Designing an antibody Fv against Danaus multicystatin

The target was multicystatin from Danaus, possibly a single domain of it: MELVYFVYGIFIFNALFYSPVTAHVIGGEVEMDPNDPKYYAWAQEALDKQIGQEKLLVAVVTKATEQLVQGLITRLNFVAQSRDGNYLLICNAKIFEPLYSTRKEMEVDCQLPLTR

The starting Fv, with heavy (H:) and light (L:) chains each numbered sequentially and target residues left unprefixed: VH: EVKLVESGGGLGQPGGSLRLSCATSGFTFAYSNMNWARQPPGKALEWLGFIKDKSRGETTEYSASVKGRFTISRDNSQGILYLQMNTLRAEDSATYYCARDDFDYDSYWGQGTSVTVSS VL: DVLMTQTPLSLPVSLGDQASISCRFSQSILYPNGNSYVEWYLQKSGQSPKLLIYKVSNRASGVPDRFSGSGSGTDFTLKISRVEAEDLGVYYCFQATHSPYTFGGGTKLEIK

Predicted complex (target, then binder):
């Protein structure tokens, strides 16, 4: 008659997914605070490294997630602006931090607005 | 531009202590992993340890040669990396380098600071 | 700890020769994501080390394409297709897959 506790354990675990303190713990993607300064810094470094030093500036990080997968994957959605201010790009970055290494890896992809 | 400048080297006594500093600029230090390495005169490079960034708890790892004697720390507000060297030995005589990890490895090294421990 | 053997310790060459440097580790450097965090550094006399190759085969910014890296598992190789005078110095392999990280003993590339 303890099958109910097992089911409640599953429901409690699901309810904890919506808590800001208790994120998804089973390798799921966890929503993070996009205003955390580390995400701005990492997005800017990704742009500088892959596109060119100070060619694009991070305007705002709109979404950040983290995922534990024998390492940590950080996914950032952000808006970048050309240095002259004339256009915006919609960008996504993926950052991988291996468990046993301090060597971060990244991908960034930016799409030019089709409009205007 | 990224810049790393080590200081605090000099003469040490066996059993004594020295603290090395690595002043940084041109990057967001608080969110970067940092390493120390050394090179005895005429010998191979030796990795000493790392300290992870602020978002990863600034956890440290050390080589067996210095574990328990050396401590890596960081001041994220000033952008300074430290190496506290205790219980100095003659074999600790070397040029000491700080190094920053970067995304996709534009690895950055300082110019080094020399430590000599009298025998 | 991961141990490694870097060979040769000294590599005399003539300019224009191909050079090959080997690094063998005591255990696999393969990380579960499929990457191996093997790096090659060049240190010229009186200078700090400079990164040449990361993740086995990727050239760092500004490194000429005559440098190439290869290998898997425990065995890794740096090749220089045509040695130039600016390539002389001491080469180090390095692994950052397993803490503690380890440097090879070095290979001095020098003129015959």
């Amino acid at each position: 008659m303890e099958l109910v506790y097992f089911v409640y354990g599953i429901f409690i675990f699901n309810a904890l997914f919506y808590s800001p303190v208790t994120a998804h713990v089973i390798g799921g993607e966890v929503e993070m605070d996009p205003n955390d300064p580390k995400y701005y810094a990492w997005a800017q470094e990704a742009l500088d490294k892959q596109i060119g030093q100070e060619k694009l500036l991070v305007a705002v990080v709109t979404k950040a997630t983290e995922q534990l997968v024998q390492g940590l994957i950080t996914r950032l959605n952000f808006v970048a602006q050309s240095r002259d201010g004339n256009y915006l790009l919609i960008c996504n970055a993926k950052i991988f931090e291996p468990l046993y290494s301090t060597r971060k890896e990244m991908e960034v992809d930016c799409q030019l607005p089709l409009t205007r | 531009e990224v810049k790393l400048v080590e200081s605090g080297g000099g003469l040490g006594q066996p059993g004594g202590s020295l603290r090395l500093s690595c002043a940084t600029s041109g990057f967001t230090f608080a969110y970067s992993n940092m390493n120390w390495a050394r090179q005895p005169p005429g010998k191979a490079l030796e990795w000493l340890g790392f300290i992870k960034d602020k978002s990863r708890g600034e956890t440290t790892e050390y080589s067996a040669s210095v574990k328990g004697r050396f401590t890596i720390s960081r001041d994220n507000s000033q952008g300074i990396l430290y190496l506290q060297m205790n219980t100095l030995r003659a074999e600790d005589s070397a040029t000491y380098y700080c190094a920053r990890d970067d995304f996709d490895y534009d690895s950055y090294w300082g110019q080094g600071t020399s430590v000599t421990v009298s025998s | 700890d991961v141990l490694m053997t870097q060979t040769p310790l000294s590599l005399p060459v003539s300019l224009g020769d191909q050079a090959s440097i080997s690094c063998r580790f005591s255990q696999s450097i393969l990380y579960p994501n499929g990457n191996s965090y093997v790096e090659w550094y060049l240190q010229k006399s009186g200078q700090s080390p400079k990164l040449l190759i990361y993740k086995v085969s990727n050239r760092a910014s500004g490194v000429p394409d005559r440098f190439s890296g290869s290998g898997s598992g425990t065995d890794f190789t740096l090749k220089i297709s045509r040695v130039e005078a600016e390539d002389l110095g001491v080469y180090y392999c390095f692994q950052a897959t397993h803490s503690p990280y380890t440097f090879g003993g070095g290979t001095k590339l020098e003129i015959k």

All structures and outcomes here were predicted by a model, and none was measured.

Following L:T97S in CDR-L3, predicted affinity turned out unchanged, so the starting design remained the reference, the best design so far. Threonine had only grazed target Y100, and serine grazed Y100 and S101. The lost methyl group apparently had little to do.

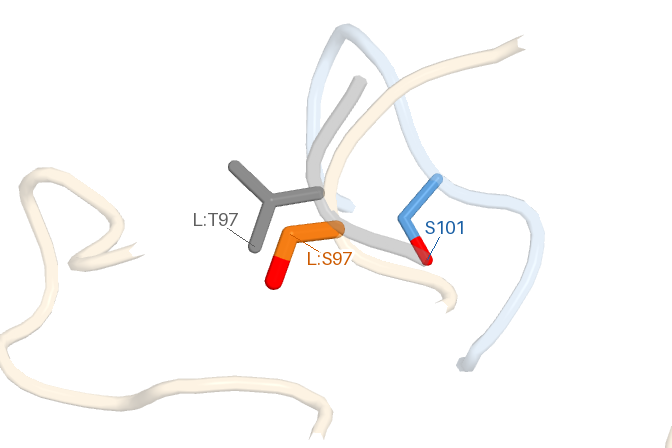
L:T97S near target S101, with the old side chain gray, the new one orange and the target blue. Only one of the repeated predictions is pictured each time, with dashes for its possible hydrogen bonds; a bond that most other predictions lack is treated as absent in the text.

The variant combining H:Y31N and H:D104W brought no predicted gain or loss. In CDR-H1, asparagine gave up the tyrosine's packing against the target helix at P37, K38, A41 and W42. In CDR-H3, tryptophan kept the aspartate's contacts with K49 and M106, reached A46 and hydrogen-bonded to E45. A loss and a gain may have cancelled.

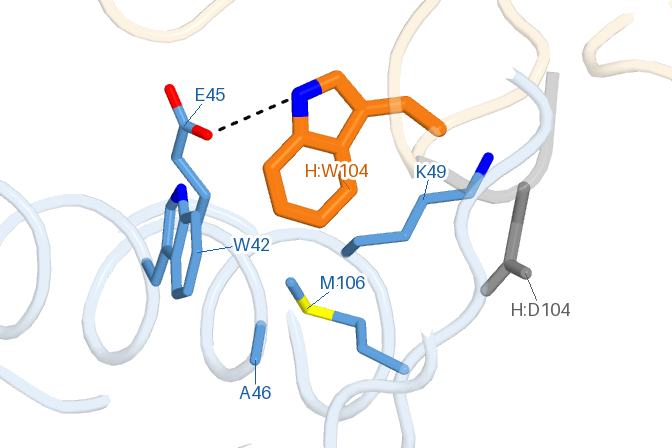
H:D104W with target W42, E45, A46, K49 and M106, the old binder overlaid on the new pose.

When H:N35P and H:F103R were introduced, the modelled complex was about as tight as before. Proline dropped the faint contacts of H:N35 in CDR-H1 with T102 and R103. Arginine lost the phenylalanine's packing against W42 and I95 and formed a salt bridge with E45, but also lay near the positive K104, which may have offset that attraction.

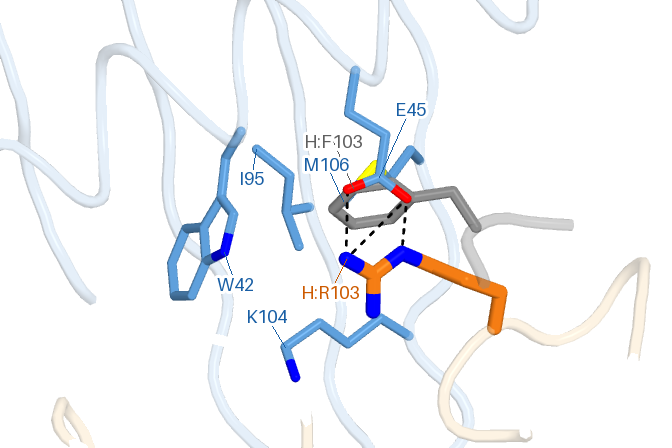
H:F103R among target W42, E45, I95, K104 and M106.

Checked in silico, H:Y105E in CDR-H3 looked like a wash. Tyrosine had rested against R103, whereas glutamate merely brushed K49. Nearby, H:D102 gained bonds to K104 while H:D101 lost its hydrogen bond to T102, so the loop seemed to trade contacts evenly.

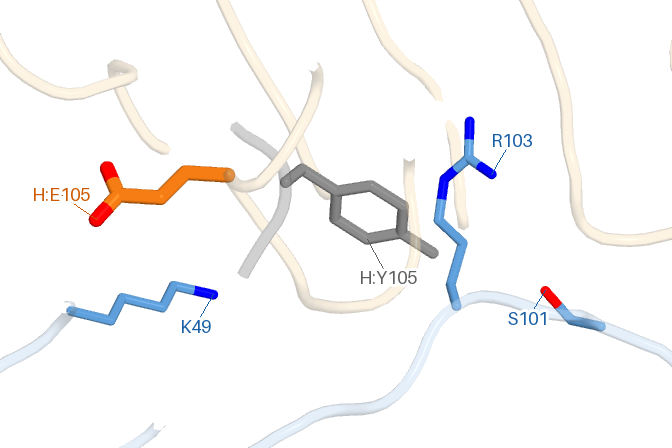
H:Y105E with target K49, S101 and R103.

With L:Y101Q in CDR-L3, the binder was predicted to outbind the reference, and it took over that role. Tyrosine had hydrogen-bonded to the backbone of T102, while glutamine only skimmed Y100 through R103. However, H:N35 now hydrogen-bonded to T102, and H:K52 to the backbone of S101. Removing the ring may have let this target loop settle against the heavy chain.

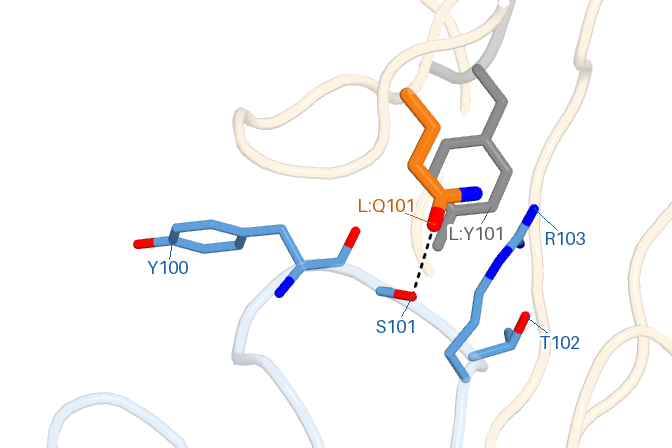
L:Y101Q beside target Y100, S101, T102 and R103.

The predicted effect of H:R56K with L:A96S was an improvement, making this variant the reference. In CDR-H2, lysine kept the arginine's salt bridge to E97 and contact with L72, losing both a bridge to E66 and an unfavorable approach to K38. In CDR-L3, serine sat against S101, which alanine had hardly reached. Reduced repulsion or a closer fit could explain the gain, but neither mutation was tested alone.

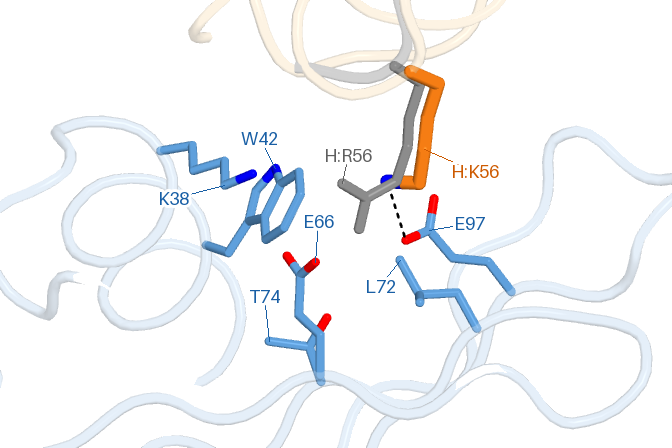
H:R56K with target K38, W42, E66, L72, T74 and E97.

After L:Y31F and L:P32I in CDR-L1, predicted affinity came out lower. Lacking the tyrosine's hydroxyl, phenylalanine lost the hydrogen bonds to the backbones of Q70 and L99, along with contact with P98. Isoleucine lay against Q70 as proline had. The hydroxyl was the likelier cause, since a backbone partner needs a polar group to satisfy it.

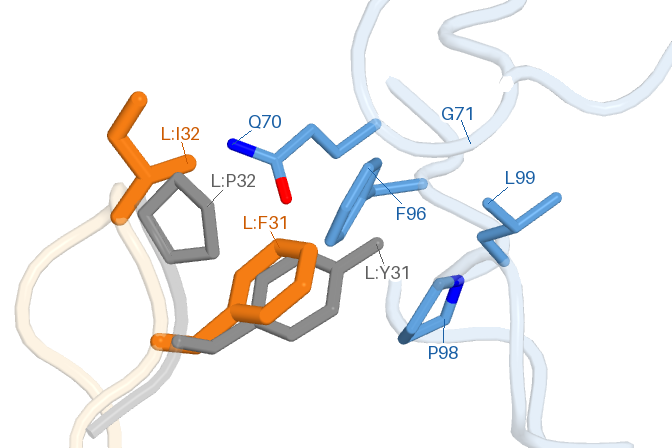
L:Y31F and L:P32I with target Q70, G71, F96, P98 and L99.

The L:P32V variant was computed to bind neither better nor worse. Valine preserved the contact with Q70, so proline's rigidity appeared dispensable. This strengthened the suspicion that L:Y31F had caused the preceding loss, although isoleucine itself was never tested alone.

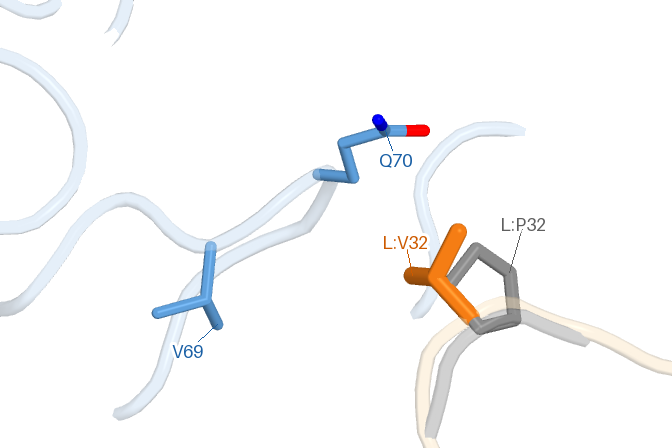
L:P32V beside target V69 and Q70.

When H:R100F and H:D101L were introduced into CDR-H3, the predicted complex was tighter, and the variant became the reference. Phenylalanine abandoned the arginine's salt bridge to E45 and made no lasting target contact. Leucine lost the aspartate's bridge to R103 and hydrogen-bonded to T102 through its backbone. Meanwhile, H:D102 moved from beside the like-charged E45 to pair with the backbone of K104. The two mutations may have reshaped the loop favorably, though their shares could not be separated.

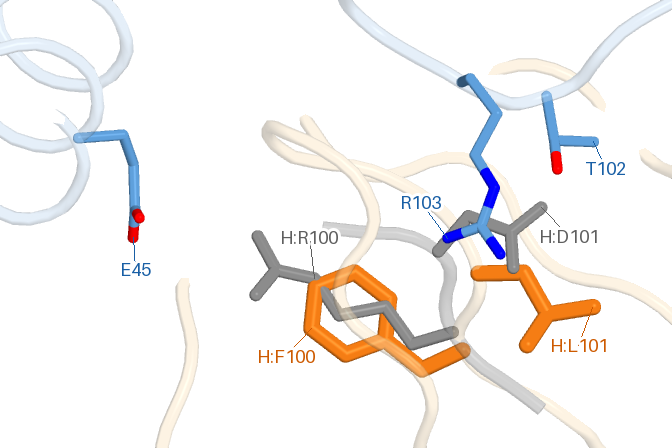
H:R100F and H:D101L with target E45, T102 and R103.

In silico, H:F50L in CDR-H2 looked like a downgrade. Phenylalanine had touched both Y100 and T102, while leucine retained only T102, and CDR-H3 lost some contact with K104 and M106. A broad aromatic ring probably supported the target loop better than a smaller, branched side chain.

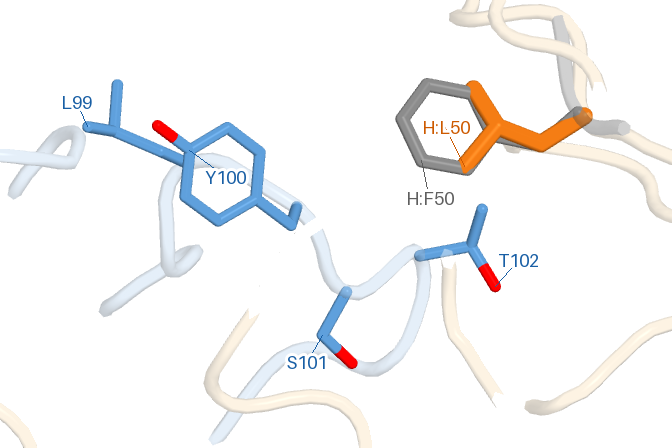
H:F50L with target L99, Y100, S101 and T102.

With H:D102Y and L:Q101S in place, the binder was predicted to underperform the reference. Aspartate had held K104 through a salt bridge and hydrogen bonds to its backbone, all of which vanished as tyrosine lay against E45 instead. Serine scarcely reached Y100, where glutamine had by now been resting. Losing the grip on K104 seemed the larger cost, but either mutation could have contributed.

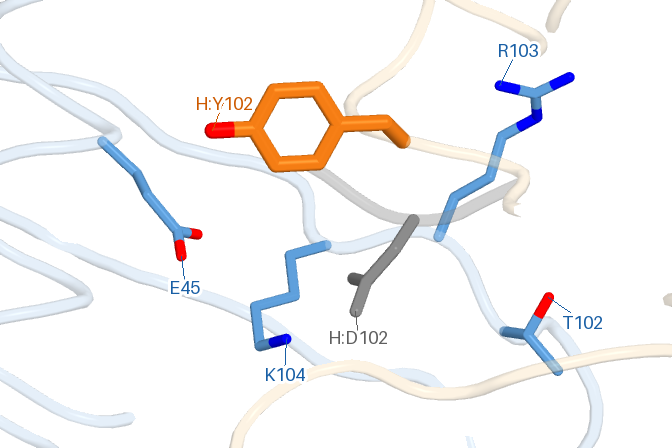
H:D102Y with target E45, T102, R103 and K104.

Judged against the reference, H:D106A with L:S96Y reduced predicted binding. In CDR-H3, alanine kept the backbone hydrogen bond to R103 but lost the salt bridge to K49, as well as an unfavorable approach to E45. Tyrosine added contact with R103 to the serine's contact with S101, yet H:D102 and H:D104 lost hydrogen bonds to the target backbone. Crowding by the ring or the missing charge may have been responsible.

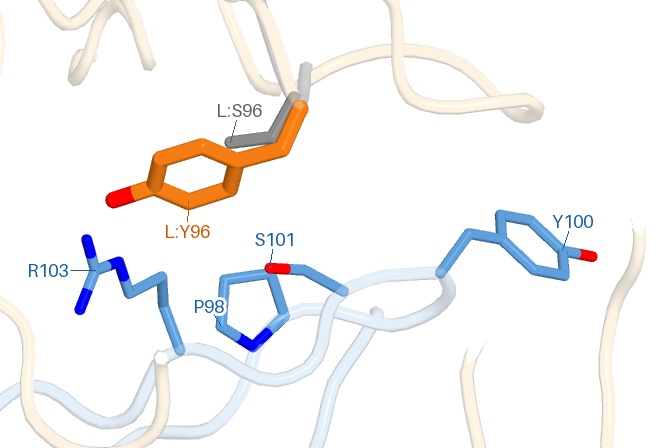
L:S96Y with target P98, Y100, S101 and R103.

Predicted affinity following L:E39P, at the end of CDR-L1, turned out far lower. Glutamate had formed a salt bridge with R103, while proline had no persistent contact, and H:L101 and H:D102 also lost hydrogen bonds. R103 was probably left short of a counter-charge. Proline, which lacks a backbone NH, may also have distorted the antibody's own strand.

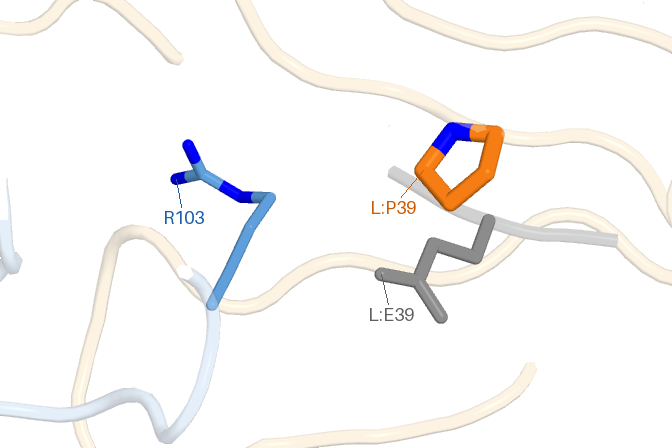
L:E39P with target R103.

The variant carrying H:S55I and L:H98P was predicted to bind much worse and was dropped. In CDR-H2, isoleucine kept the serine's contact with K38 but not W42, and H:Y31 came away from P37 and W42. In CDR-L3, proline lost the histidine's marginal contact with Y100. Extra bulk may have displaced the target helix, or proline may have bent its own loop.

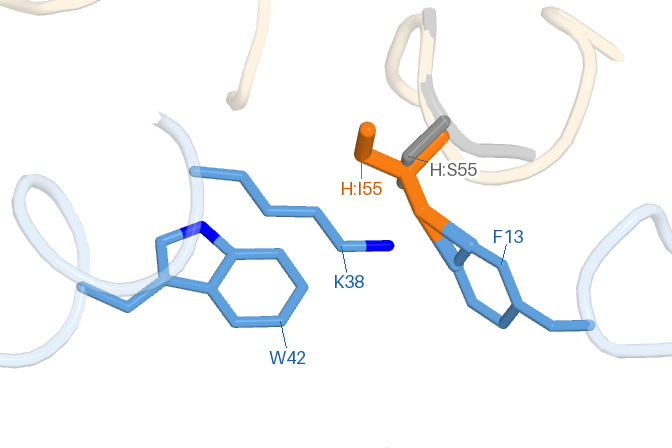
H:S55I with target F13, K38 and W42, the old binder overlaid on the new pose.

When H:L101S was introduced, the modelled complex was far weaker. Serine touched R103, but the backbone hydrogen bond to T102 disappeared, and H:D102 left the K104 backbone and formed a salt bridge with K49. Because leucine had bonded to the target only through its backbone, its hydrophobic bulk probably served to hold CDR-H3 in shape.

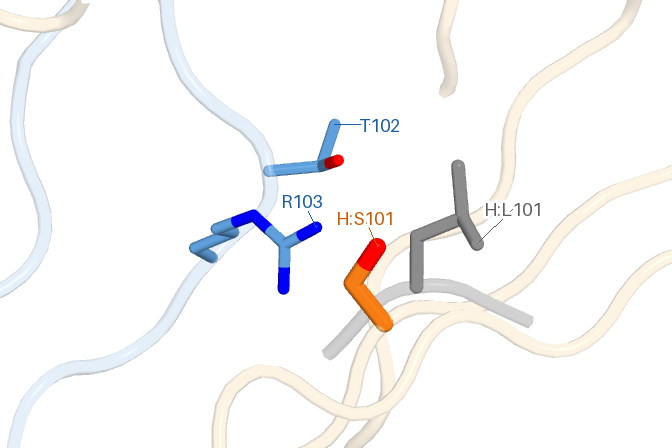
H:L101S with target T102 and R103.

The best design overall carried H:R56K, H:R100F, H:D101L, L:A96S and L:Y101Q. It had a confidently modelled interface and was predicted to bind far better than the start.

Its sequence was: VH: EVKLVESGGGLGQPGGSLRLSCATSGFTFAYSNMNWARQPPGKALEWLGFIKDKSKGETTEYSASVKGRFTISRDNSQGILYLQMNTLRAEDSATYYCAFLDFDYDSYWGQGTSVTVSS VL: DVLMTQTPLSLPVSLGDQASISCRFSQSILYPNGNSYVEWYLQKSGQSPKLLIYKVSNRASGVPDRFSGSGSGTDFTLKISRVEAEDLGVYYCFQSTHSPQTFGGGTKLEIK

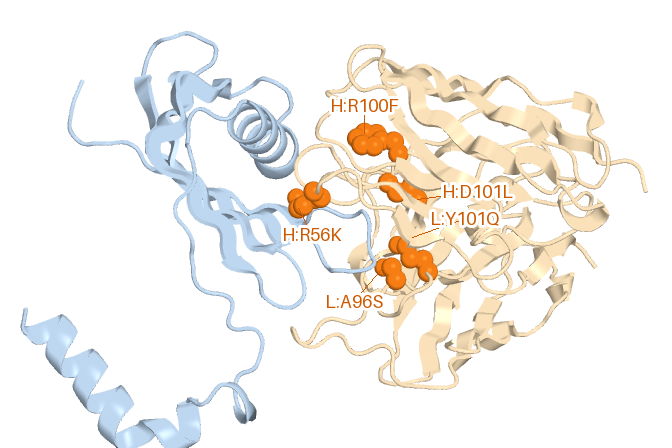
The final complex, with the target pale blue, the binder pale orange and side chains that differ from the start as orange spheres.

Overall, the predictions favored a binder that gripped the target from F96 to M106, through backbone as well as side chains. Around Y100, S101 and T102, they favored an aromatic ring at H:50, glutamine over tyrosine at L:101 and, less certainly, a small residue at L:96. Charges were best matched, with L:E39 facing R103, H:D102 facing K104, H:D106 facing K49 and H:K56 facing E97, though only the first was tested alone. Leucine at H:101, alongside H:F100, appeared to position CDR-H3, and the hydroxyl of L:Y31 appeared to secure the Q70 and L99 backbones.

H:Y31 and H:F103 covered the target helix near W42, but both were replaced in paired variants without predicted loss, and L:P32, L:T97 and H:Y105 each tolerated a substitution. The predictions argued most clearly against proline at L:39, serine at H:101, leucine at H:50 and the combination of H:S55I with L:H98P. They also disfavored the pairs that removed the L:Y31 hydroxyl or the aspartate at H:102 or H:106.